Designing a minibinder against a bacterial glutaredoxin domain-containing protein

The target is a bacterial glutaredoxin domain-containing protein, modelled with this sequence: MAETAILYRMVLPDHTCPFGVRAKAMLESAGFDVDDRILRTRDEVEALEQQLGVETTPQIFIDGERIGGSDALERYLASVG

The starting binder is: NYTEELFAGLSEEEQERYYQVLLELVKNDPNPDLDKVEHELYYIFQEEYGLSEKKAFAAALRAVELYRARQ

Computed backbone of the complex, before any changes:
């Protein structure tokens, strides 16, 4: 059964964050359906970071629980795999 | 594989050097936020060490991986 992961990641007009790209790839390789929520401006990124109390993107949610960023996701996937 | 491709341009000597940069960055933080550290190293390696974007990304990821392994 495929689970859905919510992924918030930054894609600016002239820069796509490689940490977000890698996070998406890790989720897809692990079999998740990715709800890819792209933040298109620095203001949107800052607003999300402030709302969540974090300093980085990407940010991942699975089953309504915040996993964290790309490093946290990597640890999570290693523990369940 | 994806991990091997990321690290292909890094000698063992370079990897150890980049790990030492991480240690200096977090020396006063008993519980560093590794997502934040990873992002900071990515920019540090480009701006202060002159690494290409791709190499800086690989270097940042490897330094954090070594830090996690050596906890």
């Amino acid at each position: 059964m495929a689970e859905t992961a919510i992924l918030y990641r930054m894609v600016l007009p002239d820069h796509t964050c490689p940490f977000g790209v890698r996070a998406k790839a890790m989720l897809e390789s692990a079999g998740f359906d990715v709800d890819d929520r792209i933040l298109r401006t620095r203001d949107e990124v800052e607003a999300l970071e402030q709302q969540l109390g974090v300093e980085t993107t990407p940010q991942i949610f699975i089953d309504g629980e915040r996993i964290g960023g790309s490093d946290a996701l990597e640890r999570y996937l290693a523990s369940v795999g | 594989n994806y991990t091997e491709e990321l690290f292909a341009g890094l000698s063992e000597e370079e990897q150890e050097r980049y790990y030492q940069v991480l240690l200096e960055l977090v020396k006063n933080d008993p519980n560093p936020d590794l997502d934040k550290v990873e992002h900071e190293l990515y920019y540090i390696f480009q701006e202060e060490y002159g690494l290409s974007e791709k190499k800086a990304f690989a270097a940042a990821l490897r330094a954090v991986e070594l830090y996690r392994a050596r906890q």

All structures and outcomes here come from computation, not from measurement.

The first trial changes the binder's leucine 6 to phenylalanine, aspartate 35 to threonine and lysine 36 to arginine. Leu6 grazes target Arg22, Asp35 hydrogen-bonds to the target backbone at Gly69, Ser70 and Asp71, and Lys36 forms a salt bridge with target Glu55. How does the design fare?

Prediction: The modelled interface deteriorates sharply. No reliable bound arrangement emerges, and the loss cannot be assigned to any one replacement. The starting design remains the template, the best design so far.

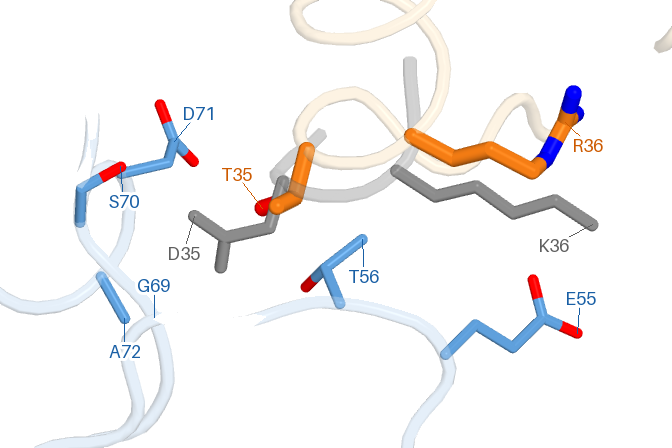
Aspartate 35 to threonine and lysine 36 to arginine near target Glu55, Ser70 and Asp71, with old side chains gray, new ones orange and target residues blue. Each close-up shows one of several predicted models, with close polar atoms joined by dashes; the text counts only contacts that most of the models share.

Binder Leu34, in the third helix, rests against target Asp71. What follows from changing leucine 34 to lysine?

Prediction: The modelled interface improves, and Lys34 enters the template. It still lies against Asp71, and although no salt bridge appears, a positive side chain probably suits this acidic neighbor better than a hydrocarbon does.

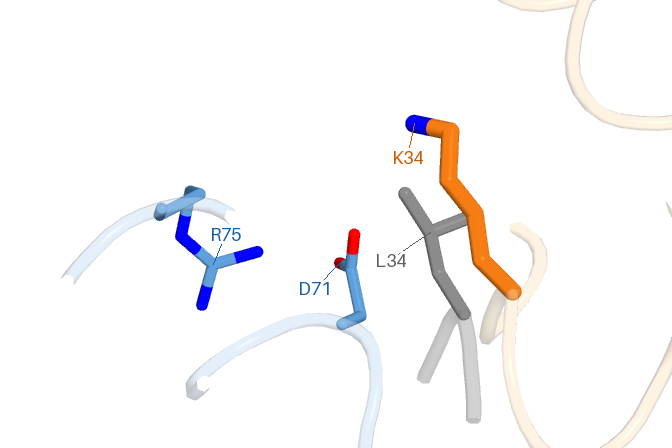
Leucine 34 to lysine, beside target Asp71 and Arg75.

In the binder's fourth helix, Phe57 contacts target Pro18, Phe19 and Arg22. What does changing phenylalanine 57 to histidine do?

Prediction: The replacement is predicted to be harmful, so Phe57 stays. Histidine reaches the same residues, but its smaller, more polar ring may cover this largely nonpolar patch less well.

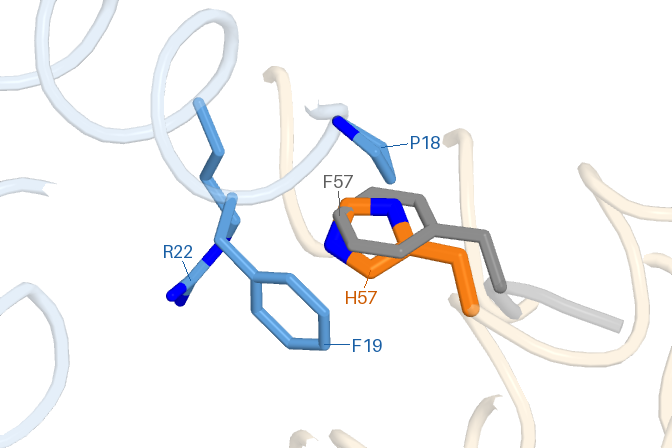
Phenylalanine 57 to histidine, facing target Pro18, Phe19 and Arg22.

Binder Tyr42 also leans on target Pro18 and Phe19. How does the interface respond to changing tyrosine 42 to alanine?

Prediction: Computed affinity is about the same, and the template keeps Tyr42. Alanine retains the Phe19 contact but loses Pro18, while binder Glu53 now meets target His15. The large ring seems dispensable here.

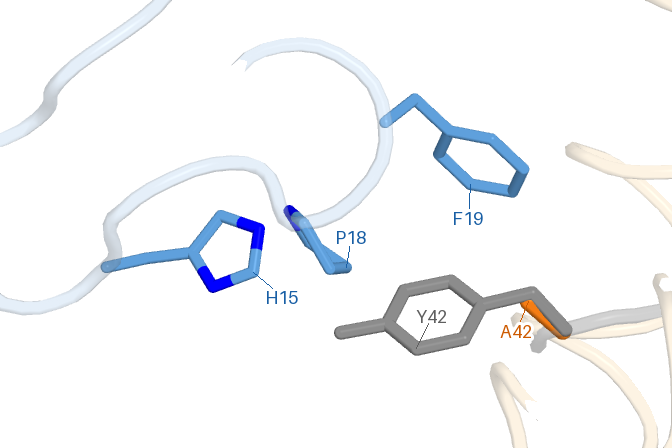
Tyrosine 42 to alanine, with target His15, Pro18 and Phe19.

Binder Glu38 lies against target Phe19. What if its charge is reversed by changing glutamate 38 to arginine?

Prediction: The replacement is predicted to be harmless, but brings no gain and is not kept. Arginine still touches Phe19 and forms salt bridges with target Asp71 and Glu74. It also approaches the positive target Arg22, which may cancel their benefit.

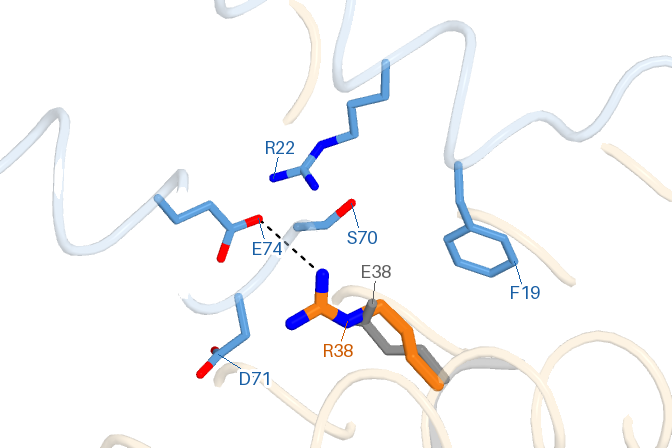
Glutamate 38 to arginine, among target Phe19, Arg22, Asp71 and Glu74.

What comes of changing the binder's phenylalanine 57 to proline, where the ring meets target Pro18, Phe19 and Arg22?

Prediction: A large predicted loss leaves the template unchanged. Proline touches Pro18 and Phe19, but both it and binder Tyr2 are out of contact with Arg22. Its short reach and its tendency to disrupt helices could each contribute.

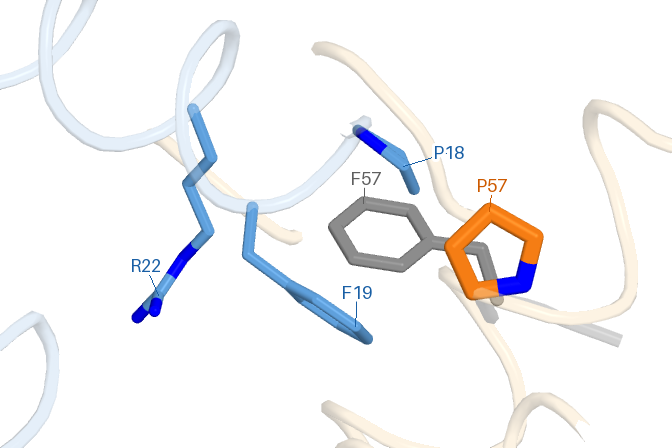
Phenylalanine 57 to proline, beside target Pro18, Phe19 and Arg22.

In the template, binder Asp35 hydrogen-bonds to the backbone of target Ser70 and Asp71. What is the effect of changing aspartate 35 to tyrosine?

Prediction: The modelled interface deteriorates greatly, and Asp35 stays. The binder can no longer be placed with confidence. A small carboxylate suits the exposed backbone amides at the start of a helix, and a bulky ring probably cannot take over that role.

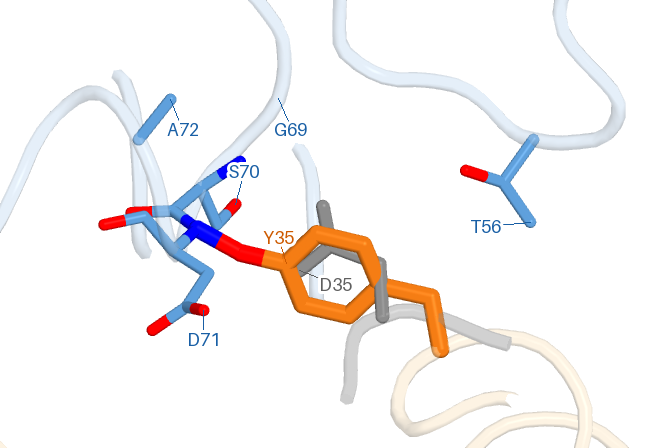
Aspartate 35 to tyrosine, near target Gly69, Ser70 and Asp71.

The next trial changes the binder's phenylalanine 57 to methionine. How does a flexible, nonpolar chain compare with the ring against target Pro18, Phe19 and Arg22?

Prediction: Expected affinity decreases steeply, and the replacement is dropped. Methionine keeps Pro18 and Phe19 but loses Arg22, suggesting that shape matters here as well as hydrophobicity.

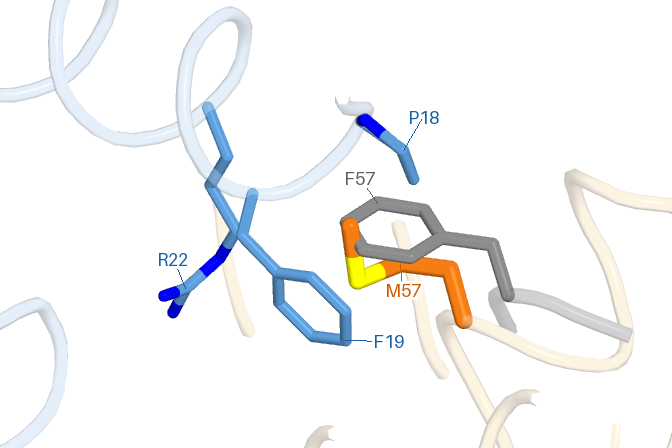
Phenylalanine 57 to methionine, with target Pro18, Phe19 and Arg22.

Binder Lys34 sits against target Asp71. What happens on changing lysine 34 to arginine?

Prediction: The modelled interface holds steady, and Lys34 remains. Arginine preserves the Asp71 contact while lying near the like charge of target Arg75. Either positive side chain appears acceptable.

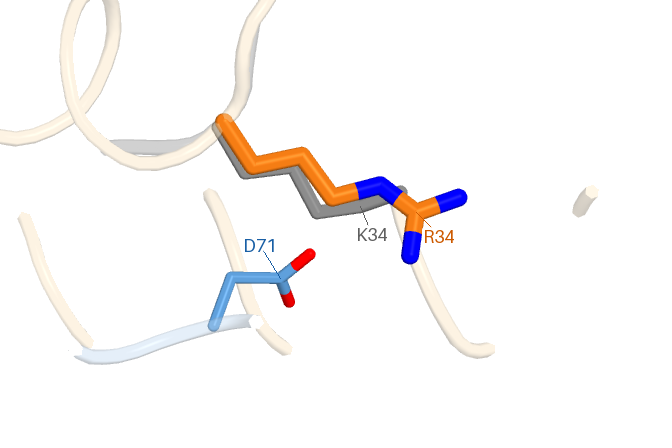
Lysine 34 to arginine, next to target Asp71.

Binder Arg68, in the fourth helix, forms salt bridges with target Asp71 and Glu74, close to target Arg75. What does changing arginine 68 to histidine bring?

Prediction: Expected affinity hardly moves, and the template keeps Arg68. Histidine makes no lasting target contact, but binder Lys34 gains a salt bridge with Asp71. That pairing, with less repulsion from Arg75, may make up for the lost bridges.

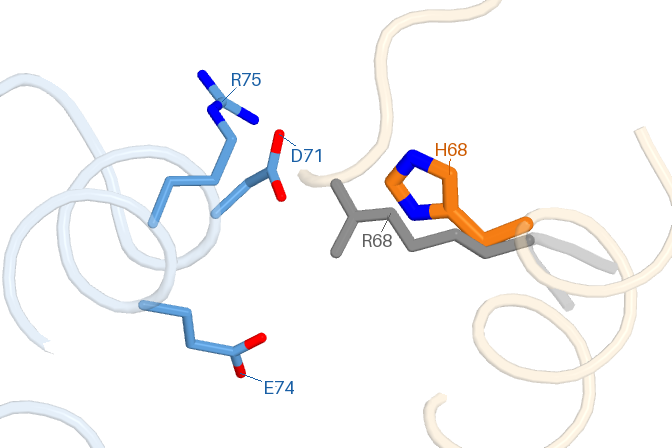
Arginine 68 to histidine, with target Asp71, Glu74 and Arg75.

One trial changes the binder's aspartate 35 to arginine, histidine 39 to proline and tyrosine 42 to phenylalanine. Asp35 bonds to the backbone of target Ser70 and Asp71, and Tyr42 covers target Pro18 and Phe19. His39 touches target Phe19 and Thr56 and hydrogen-bonds to the backbone of target Thr57. What is the combined effect?

Prediction: The set is predicted to be very harmful and is discarded. No dependable complex is available to inspect. Charge reversal at position 35 and proline within the helix are both plausible causes, though neither is isolated.

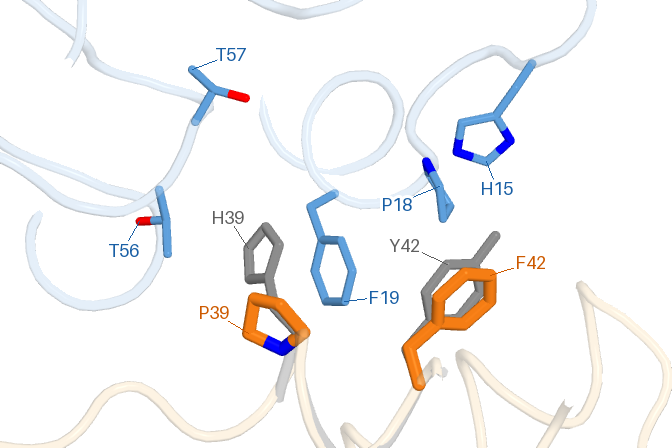
Tyrosine 42 to phenylalanine and histidine 39 to proline, overlaid on the template's pose near target Pro18, Phe19, Thr56 and Thr57.

With the binder's ring resting on target Pro18, Phe19 and Arg22, what results from changing phenylalanine 57 to isoleucine?

Prediction: The predicted loss is large, so Phe57 is retained. The binder's placement becomes uncertain. A branched side chain presumably cannot reproduce the broad, flat face of the ring.

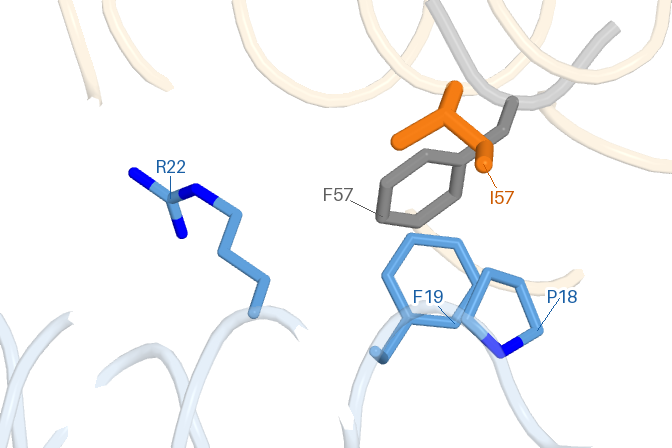
Phenylalanine 57 to isoleucine, near target Pro18, Phe19 and Arg22.

Binder Ala8 and Lys54 have no persistent target contacts, whereas Tyr42 touches target Pro18 and Phe19. What if a trial changes alanine 8 to lysine, tyrosine 42 to phenylalanine and lysine 54 to arginine?

Prediction: Computed affinity increases, and all three replacements join the template. Phe42 touches the same partners, while Lys8 and Arg54 make no steady contact with the target. The contacts do not explain the gain, and no single replacement can be credited.

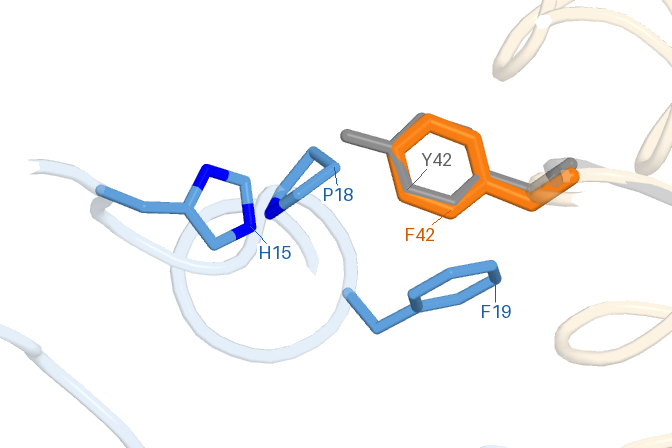
Tyrosine 42 to phenylalanine, beside target His15, Pro18 and Phe19.

Binder Asp35 still bonds to the backbone of target Ser70 and Asp71, binder Glu38 touches target Phe19, and binder Phe42 meets target Pro18 and Phe19. How does the design respond to changing aspartate 35 to asparagine, glutamate 38 to methionine and phenylalanine 42 to serine?

Prediction: The modelled interface deteriorates severely, and the template stands. No convincing binding position is found. Since positions 38 and 42 each tolerate another replacement, suspicion falls on losing Asp35, but this trial cannot separate the effects.

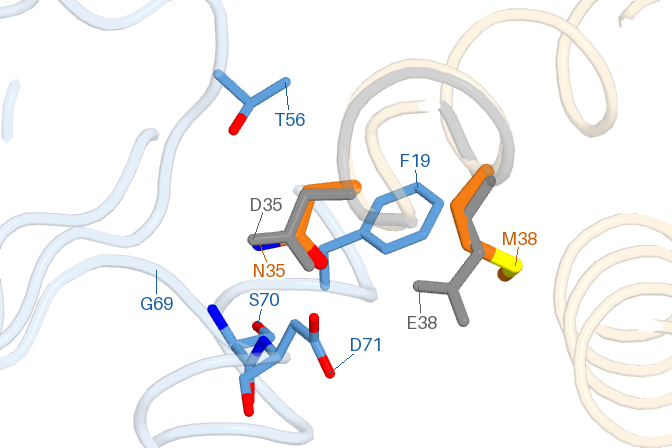
Aspartate 35 to asparagine and glutamate 38 to methionine, overlaid on the template's pose near target Phe19, Ser70 and Asp71.

What about changing the binder's phenylalanine 57 to lysine, at its contact with target Pro18, Phe19 and Arg22?

Prediction: Expected affinity decreases greatly, and Phe57 stays. The model settles on no trustworthy complex. Lysine removes the ring and would bring a positive charge near Arg22, both likely drawbacks.

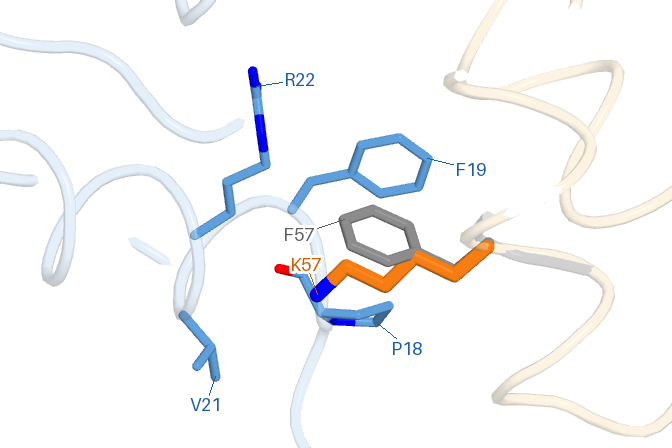
Phenylalanine 57 to lysine, overlaid on the template's pose beside target Pro18, Phe19, Val21 and Arg22.

Binder Val64, in the fourth helix, makes no steady contact with the target. What follows from changing valine 64 to alanine?

Prediction: A large predicted gain brings Ala64 into the template. Alanine has no steady target contact either, but binder Tyr2 now reaches target Ala25, and binder Lys34 is no longer near the positive target Arg22. The smaller side chain may let the binder's helices settle differently, an indirect effect that the contacts only suggest.

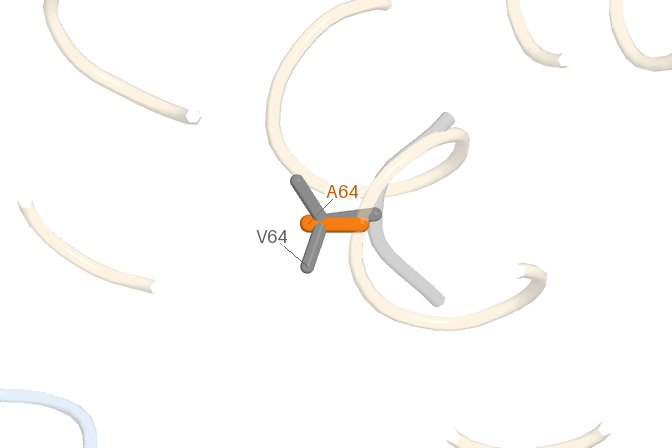
Valine 64 to alanine, with no target residue near enough to be drawn.

Binder Lys34 now touches target Asp71 and forms a salt bridge with target Glu74. Binder His39 meets target Phe19, Thr56 and the Thr57 backbone, while binder Phe42 covers target Pro18 and Phe19. What comes of changing lysine 34 to leucine, histidine 39 to glutamine and phenylalanine 42 to tyrosine?

Prediction: Together they are predicted to be very harmful, and none is kept. Gln39 and Tyr42 preserve their predecessors' contacts, while Leu34 touches Asp71 but cannot pair with Glu74. The lost charge fits the earlier preference for lysine, although the other replacements may share the blame.

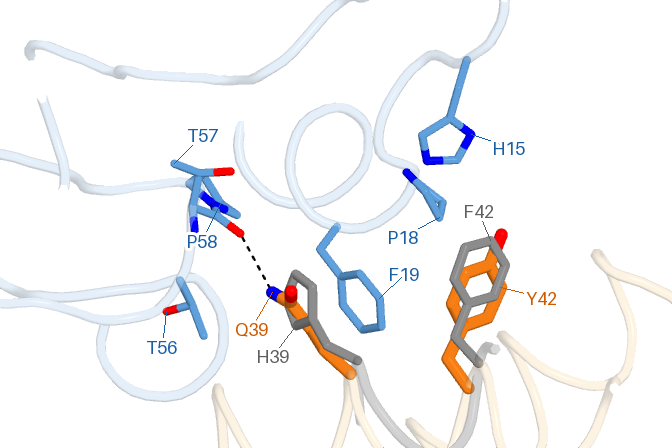
Histidine 39 to glutamine and phenylalanine 42 to tyrosine, near target Pro18, Phe19, Thr56 and Thr57.

The best design overall carries alanine 8 to lysine, leucine 34 to lysine, tyrosine 42 to phenylalanine, lysine 54 to arginine and valine 64 to alanine. Its interface is confidently modelled, with a large predicted gain over the start. Its sequence is: NYTEELFKGLSEEEQERYYQVLLELVKNDPNPDKDKVEHELFYIFQEEYGLSERKAFAAALRAAELYRARQ

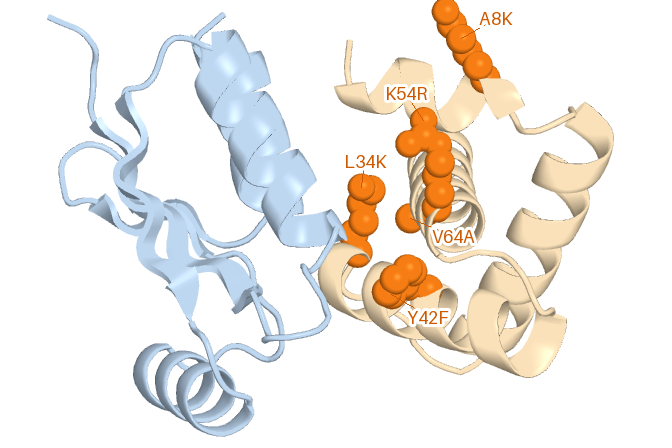
The whole final complex, with the target pale blue, the binder pale orange and side chains that differ from the start as orange spheres.

Against this target, the predictions favor a flat, nonpolar ring at binder position 57, covering target Pro18, Phe19 and Arg22. Phenylalanine does best among the residues tried: histidine falls short, and proline, methionine, isoleucine and lysine fall far short. They also favor keeping binder Asp35 against the backbone of target Ser70 and Asp71. Every variant lacking it suffers a large predicted loss, though only tyrosine is tested alone.

Binder position 34 is best served by lysine or arginine, rather than leucine, near target Asp71 and Glu74. Keeping binder His39 against target Phe19, Thr56 and Thr57 is prudent, although its role is never isolated. Binder positions 38, 42 and 68 appear more forgiving, and extra salt bridges need not raise predicted affinity. Away from the direct contacts, the predictions favor the smaller alanine over valine at binder position 64.